User: A leucine on a helix near the end of the target's chain offers a greasy side chain at this site, which also includes several arginines and a loop aspartate. The target is a YCII-related domain-containing protein from Microbacterium, possibly just one domain of it.

Target: MTGEVEENAGMMQFDDLVFVRLIRVADRPTLDAAEGTRVQDAHLAYIHELWRRGVLIAAGPVDDGGEVVGISVMTCPMEEARVLVAADPGVQAGRFTPELTAWQVPAGMLVGGPGVPPRSVAEVLGNS

Starting minibinder: GFNYKRKDKKKLSKREERDLLRSFWQAAGRAEDGSEELAEAVADYARELGFDDEAVEQARREVRANPTVSNAKALLLEIAWAARKQNGNDDPPE

Computed backbone of the complex, before any changes:
């Protein structure tokens, strides 16, 4: 914060974030349980890696029956976010496409918490 | 795959489906290889999702044929996928 403090001293400061919506692809290929789980595991591992690298502070599924199946919040610049979300294994497998929106929030208002995102479907369901 | 028809399609949200699957997943994980508890966890899950008696017995027999925690968990995922596909949803269980 020290370098940014000088740039923003005495004024309301904002964090630049990227809001990512993962949009369900219509007419996508049918997968069996093993193939579907493999793709989902890869997607979860990728999201976890983005979080571990510090460029993603929130991610989760959407459960409203609509086209949006997942939402993420990223902290990197938009052009980097475009590259990173295009590499998502779920995007690469044709399960969903990303839509990115630049947005600003008051500095520090939205930060990553202590939660650790799962790496796999098995982690979502719990160790045994 | 697990292809038997459900006699009653329960209306569960995705969160409810995940919580149900998680419950049986963890029950299977606490059981021991070779135990009847594995077969019953998978069969009970199929029953909770409304699969007919033939499907429930098939699930039980498939666990008994390979009574490992790993196989039981794989079958739980297959049953979850089958139920979602029959509801017209081919998103993976979460």
């Amino acid at each position: 914060m020290t370098g940014e403090v000088e740039e923003n001293a005495g004024m309301m400061q904002f964090d630049d974030l990227v809001f990512v919506r993962l949009i369900r692809v219509a007419d996508r290929p049918t997968l069996d349980a093993a193939e579907g789980t493999r793709v989902q595991d890869a997607h979860l591992a990728y999201i976890h890696e983005l979080w571990r690298r510090g460029v993603l502070i929130a991610a989760g599924p959407v459960d409203d029956g609509g086209e949006v199946v997942g939402i993420s919040v990223m902290t990197c610049p938009m052009e980097e976010a475009r590259v990173l979300v295009a590499a998502d294994p779920g995007v690469q497998a044709g399960r969903f496409t990303p839509e990115l929106t630049a947005w600003q929030v008051p500095a520090g208002m939205l930060v990553g918490g202590p939660g650790v995102p799962p790496r796999s479907v098995a982690e979502v369901l719990g160790n045994s | 795959g697990f292809n038997y028809k459900r006699k009653d399609k329960k209306k569960l949200s995705k969160r409810e489906e995940r919580d149900l699957l998680r419950s049986f997943w963890q029950a299977a994980g606490r059981a021991e290889d070779g135990s009847e508890e594995l077969a019953e966890a998978v069969a009970d899950y199929a029953r909770e999702l409304g699969f007919d008696d033939e499907a429930v017995e098939q699930a039980r027999r498939e666990v008994r044929a390979n009574p490992t925690v790993s196989n039981a968990k794989a079958l739980l995922l297959e049953i979850a996928w089958a139920a979602r596909k029959q509801n017209g949803n081919d998103d993976p269980p979460e």

How do the two meet?

Expert: Every structure and binding effect here is computed, not measured. The binder's first helix lies along target D63 and L125, its fourth meets target A33 and G36, and its tail reaches target R24, R28 and Q40. Each trial mutates the working design, meaning the best binder so far, and is compared with it.

User: What would you expect from K14R, Q26D and P93V in the first trial?

Expert: Expect weaker binding. Binder R14 keeps the lysine's contacts with target D63 and adds a hydrogen bond to the target backbone, while V93 makes only glancing contact. Binder D26, however, loses the glutamine's hydrogen bond to the backbone of target L125. Aspartate is shorter and cannot normally donate such a bond, which may explain the drop. The starting design stays.

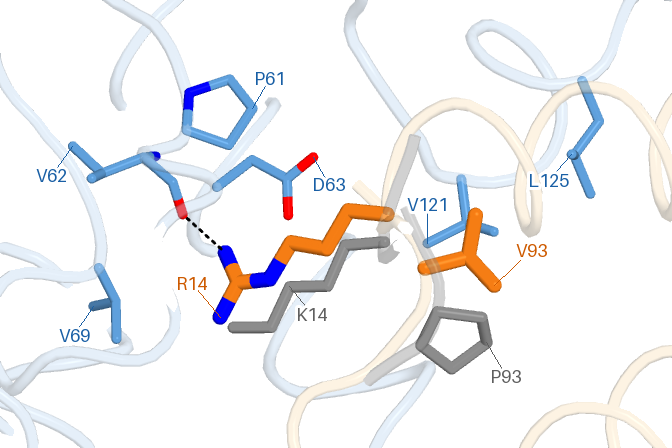
K14R and P93V with target V62, D63 and L125, with old side chains gray, new ones orange and target residues blue. Here and below, any dashes link polar atoms that lie close in one sampled model; only those that persist from model to model count as bonds in the text.

User: Do R47E, S70E and E94F help or hurt?

Expert: They help, by prediction, and this becomes the working design. Binder positions 47 and 70 have no lasting target contact before or after. Binder E94 rested on target P61, whereas F94 lies against target Q40, V121 and V124 and hydrogen-bonds to Q40 through its backbone. An aromatic ring suits those valines, so it is the likeliest contributor, though it is not tested alone.

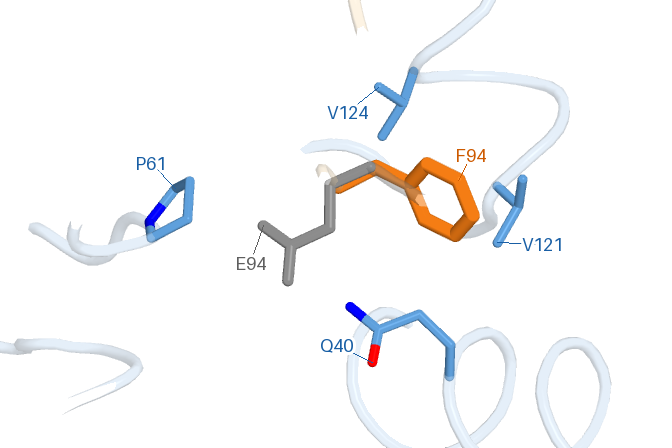
E94F with target Q40, P61, V121 and V124.

User: Is binding diminished in the K73E, D90G, P92M variant?

Expert: No, predicted binding is about the same, and the working design stays. Binder K73 only grazed the target, and M92 rests on target Q40 as the proline did. G90 gives up salt bridges to target R28 and R95, so those appear dispensable here, perhaps offset by a new backbone hydrogen bond from binder N89 to target R28.

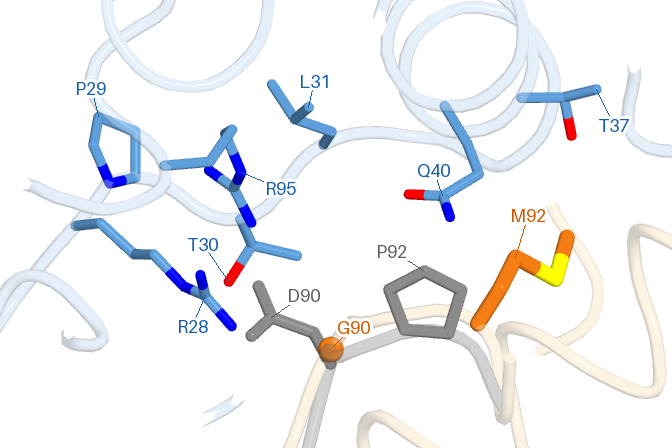
D90G and P92M with target R28, Q40 and R95.

User: Might R18Q, D90T and D91H make this a weaker binder?

Expert: Yes, a much weaker one in the predictions. Binder Q18 largely loses the arginine's contact with target V124. In the binder's tail, T90 and H91 give up the aspartates' salt bridges to target R24, R28 and R95, although T90 still forms hydrogen bonds. Removing the neighbouring negative charges together probably suits this arginine cluster poorly.

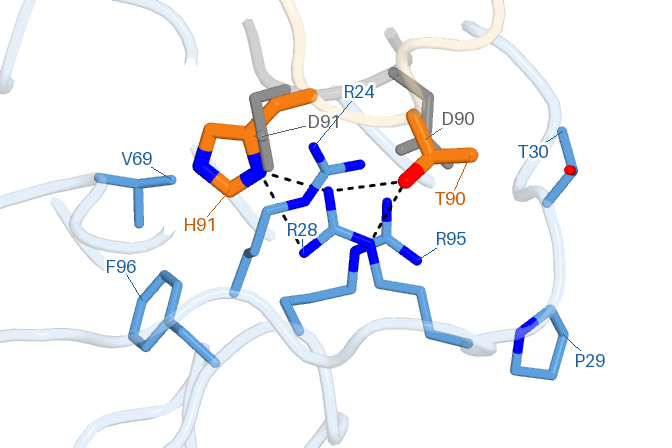
D90T and D91H with target R24, R28, V69 and R95.

User: Do S13D, R22Q and Q26F weaken the interaction?

Expert: Yes, the modelled interaction weakens. Where binder S13 brushed target D63, D13 puts like charges close together. Binder F26 cannot replace the glutamine's hydrogen bond to the backbone of target L125. Either could be costly, while Q22 keeps the arginine's contacts with target V124 and L125.

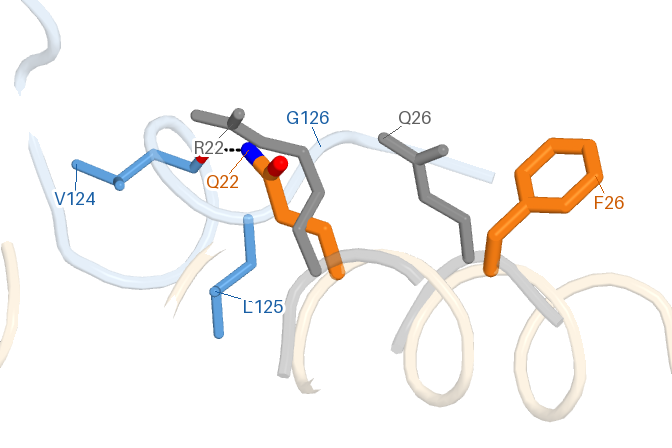
R22Q and Q26F with target V124, L125 and G126.

User: Do K14G, R22L and D91G weaken or strengthen binding?

Expert: They greatly weaken predicted binding, and no reliable arrangement of the complex emerges. Binder K14 held target V62 and D63, R22 hydrogen-bonded to the backbone of target V124, and D91 paired with target R24 and R28. Glycine and leucine have no polar side chain for these jobs, so several anchors may fail at once.

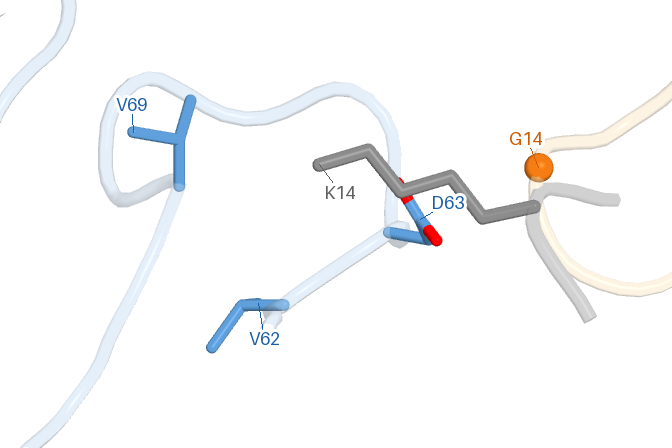
K14G with target V62, D63 and V69.

User: What would you expect from R18E, D90N and F94Y?

Expert: Expect far weaker binding. Binder position 18 trades contact with target V124 for a negative charge near target D63, and binder K14 loses its hold there, possibly as a consequence. N90 replaces salt bridges to target R28 and R95 with hydrogen bonds. Y94 still fits against the target, now at L44, P61, P118 and V124, so the charge changes are the likelier cause.

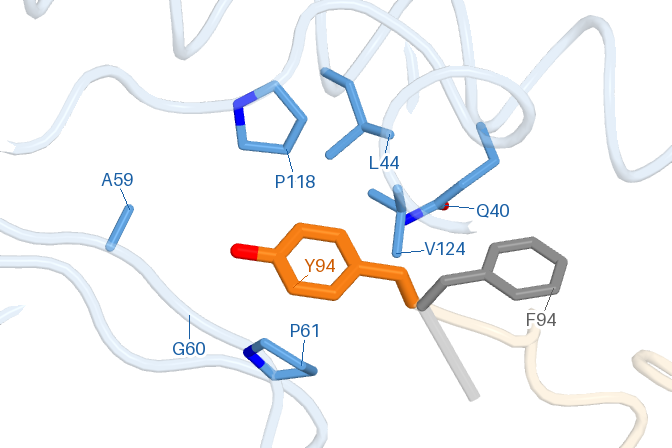
F94Y with target Q40, L44, P61, P118 and V124.

User: Do R22Y, L77D and K85I help or hurt?

Expert: They hurt badly in the predictions, leaving the binder's placement uncertain. Binder R22 and K85 hydrogen-bonded to the backbone at target V124 and L31, respectively, and their replacements may not manage that. Binder L77 sat lightly against target A33, T37, V121 and L125, a mostly nonpolar setting that should suit aspartate poorly.

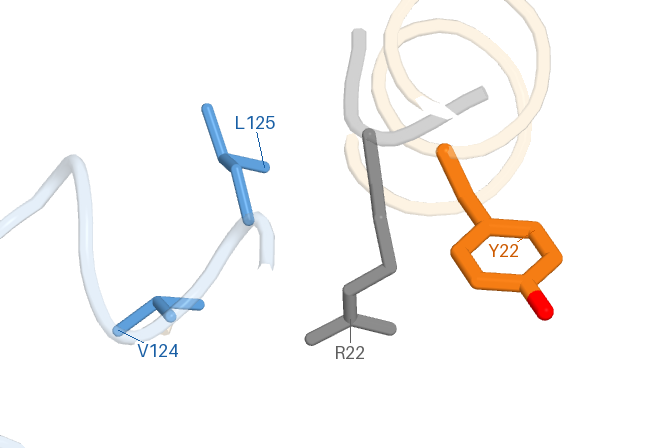
R22Y with target V124 and L125.

User: Is binding diminished with R22H, L77F and E78G?

Expert: Yes, predicted binding falls. Binder F77 makes fuller contact with target V121 and L125 than leucine did. But H22 keeps only its contact with target L125, losing the hydrogen bond to V124, and G78 nearly lets go of target A33. Glycine also tends to loosen helices, so these costs may outweigh the ring's contribution.

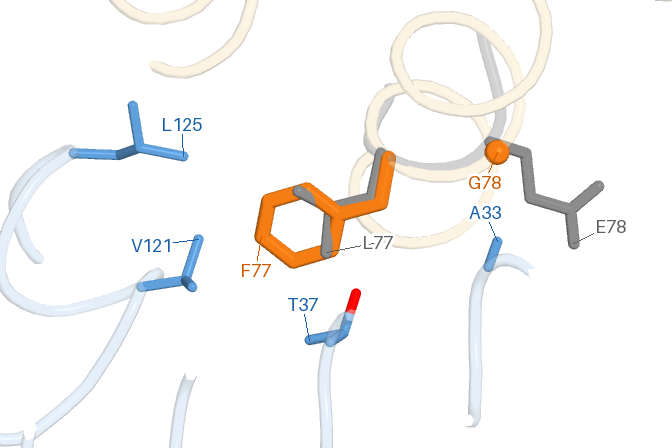
L77F and E78G with target A33, T37, V121 and L125.

User: Would K14Y, W81Y and D91N make it a weaker binder?

Expert: Not weaker; it is predicted to be stronger, and becomes the working design. Binder Y14 trades the lysine's hydrogen bonds for a ring against target P61 and D63. Y81 covers target A33 and G36 as tryptophan did, and adds a hydrogen bond to the backbone of T37.

Binder N91 exchanges its salt bridges for a hydrogen bond to target R28, while binder D90 now pairs with target R24 and R28. Binder R84 and N89 also engage target D63. No single mutation can take the credit.

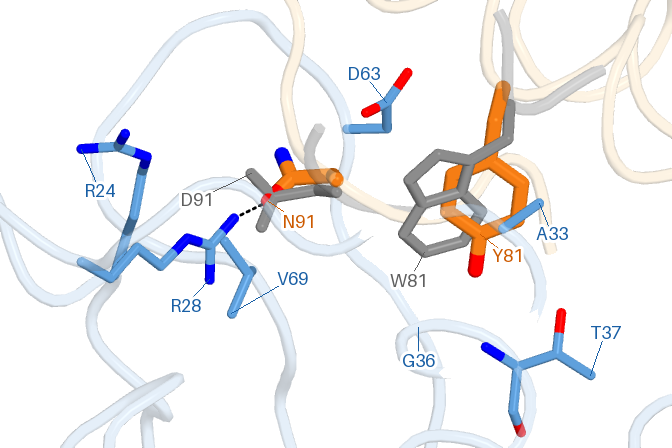
W81Y and D91N with target R24, R28, A33, G36 and T37.

User: Do R84E, D90Y and F94Y weaken the interaction?

Expert: Yes, the computed interaction weakens sharply, with no trustworthy structure. Binder R84 paired with target D63, which glutamate would be expected to repel, and tyrosine cannot replace binder D90's salt bridges to target R24 and R28. Those changes seem more damaging than adding a hydroxyl to binder F94, beside target Q40 and V121.

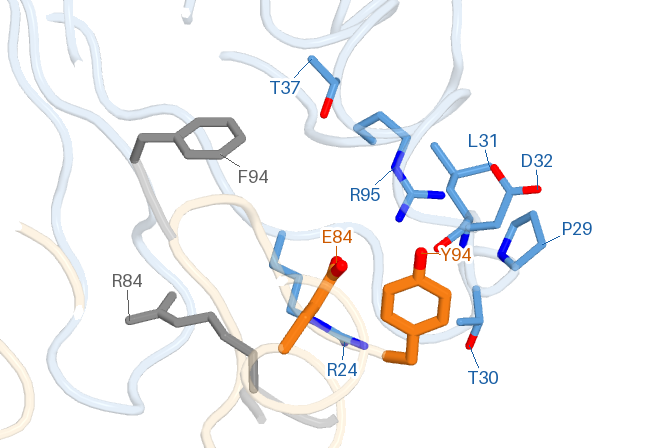
F94Y and R84E overlaid on the working design's pose, with target R24, L31, D32 and R95.

User: Do R22Y, E78R and D90E weaken or strengthen binding?

Expert: They weaken it greatly by prediction, and the binder finds no convincing position. Binder Y22 again puts the hydrogen bond to target V124 at risk, and R78 reverses the charge beside target A33. E90 keeps its charge, but may be too long for the aspartate's fit against target R24 and R28.

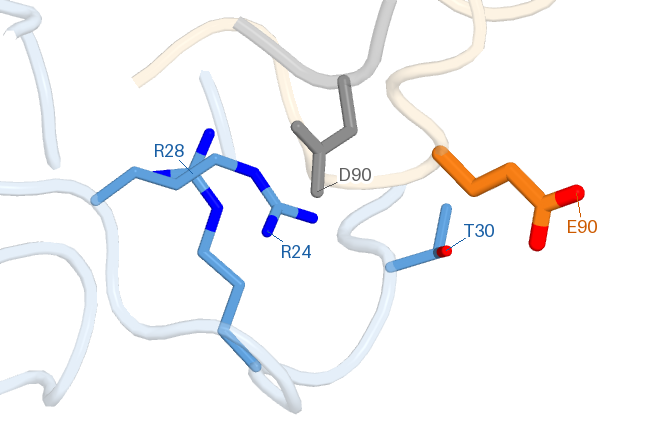
D90E overlaid on the working design's pose, with target R24, R28 and T30.

User: What would you expect from K73S, L77K and R84K?

Expert: Expect much weaker binding, with no dependable model of the complex. Serine may be too short for binder K73's hydrogen bond to target N127, and K77 puts a charge where leucine rested on target T37. Binder K84 stays positive, but may not reproduce arginine's salt bridge to target D63.

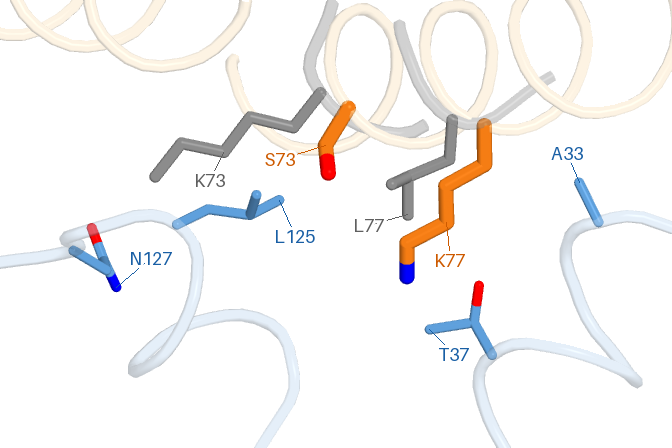
L77K and K73S overlaid on the working design's pose, with target A33, T37, L125 and N127.

User: Do L21Y, W25M and Y81N help or hurt?

Expert: They hurt predicted binding severely, and the docking becomes uncertain. Binder L21 and W25 lay against target L125, with W25 also on A122, while binder Y81 covered target A33 and G36. Small target residues leave room for broad rings, so removing those rings while enlarging position 21 probably spoils the fit.

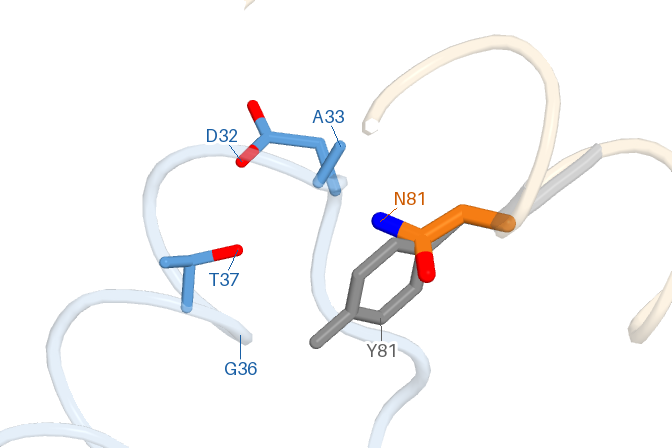
Y81N overlaid on the working design's pose, with target A33, G36 and T37.

User: Is binding diminished with Q26D, Y81L and D90L?

Expert: Yes, predicted binding is greatly diminished. Binder D26 loses the hydrogen bond to target L125 and the contact with G126. L81 still touches target A33, but no longer G36 or T37. L90 offers target R24 and R28 a greasy side chain in place of salt bridges. Each loss could contribute.

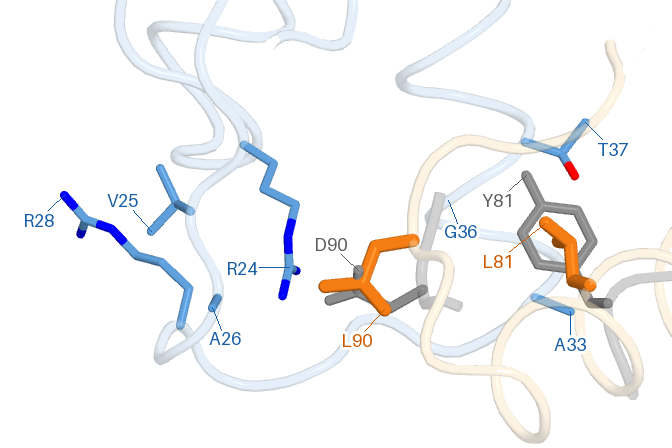
D90L and Y81L with target R24, R28, A33, G36 and T37.

User: Might E78I, N89R and D90E make this a weaker binder?

Expert: Yes, far weaker as modelled, although the new contacts look reasonable. Binder I78 extends from target A33 to A34, R89 upgrades a hydrogen bond with target D63 to a salt bridge, and E90 pairs with target R28 and R95 instead of R24 and R28. The whole binder shifts, however: its L21 and Q26 leave target L125, and its R84 leaves target D63. That displacement may cost more than the local gains return.

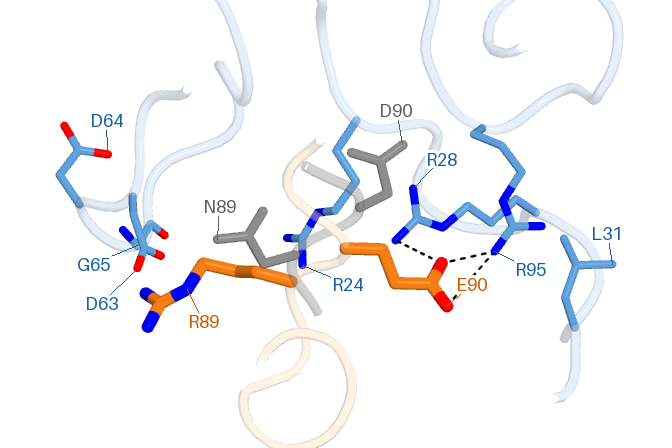
D90E and N89R with target R24, R28, D63 and R95, with the earlier binder overlaid on the new pose.

User: Do R22Q, A46L and Y81W weaken the interaction?

Expert: Yes, the predicted interaction weakens greatly. Yet binder Q22 keeps its contacts with target V124 and L125, and position 46 stays off the interface. W81 still covers target A33 and G36, hydrogen-bonding to T37 itself instead of its backbone. The contacts do not explain so large a drop.

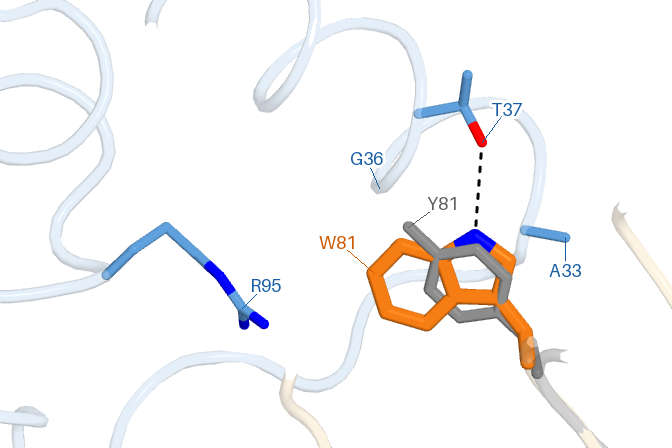
Y81W with target A33, G36 and T37.

User: Do Y14D, R22F and L77Q weaken or strengthen binding?

Expert: They weaken predicted binding sharply, leaving no reliable placement. Binder D14 replaces a ring against target P61 and D63 with a charge likely to repel D63. F22 has no side-chain donor for the backbone of target V124, and Q77 makes the contact with target T37 polar.

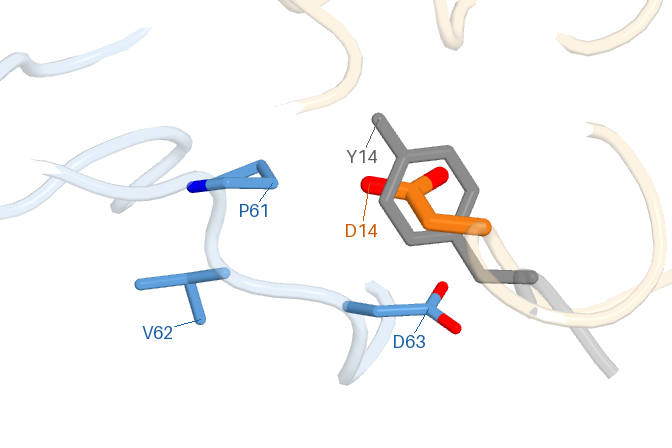
Y14D with target P61, V62 and D63.

User: Which design comes out best, and what does this target want?

Expert: The best carries R47E, S70E and E94F together with K14Y, W81Y and D91N. It is predicted to bind far better than the start, with a confidently modelled interface.

Final design: GFNYKRKDKKKLSYREERDLLRSFWQAAGRAEDGSEELAEAVADYAEELGFDDEAVEQARREVRANPTVENAKALLLEIAYAARKQNGNDNPPF

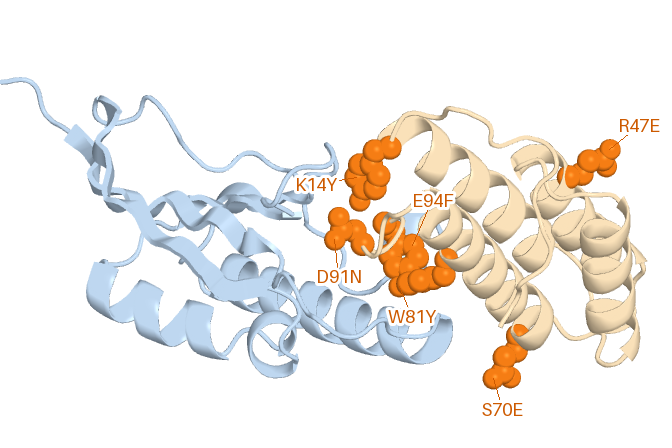
The whole final complex, with the target pale blue, the binder pale orange and side chains that differ from the start as orange spheres.

Expert: Since mutations come in groups, these preferences are inferences. Around target A122 to G126, the predictions favor nonpolar binder L21 and W25, with R22 and Q26 hydrogen-bonding to the backbone. They favor binder rings on other surfaces: Y14 on target P61 and D63, Y81 on target A33 and G36, and F94 on target Q40 and V121.

Target D63 suits a positive partner such as binder R84. Target R24 and R28 suit a short acid at binder position 90 beside a polar N91, although glycine at 90 is tolerated while D91 remains. The predictions argue against adding acids near target D63, putting larger side chains at binder position 90, making binder L77 polar or charged, and giving up the hydrogen bonds to the backbone of target V124 and L125.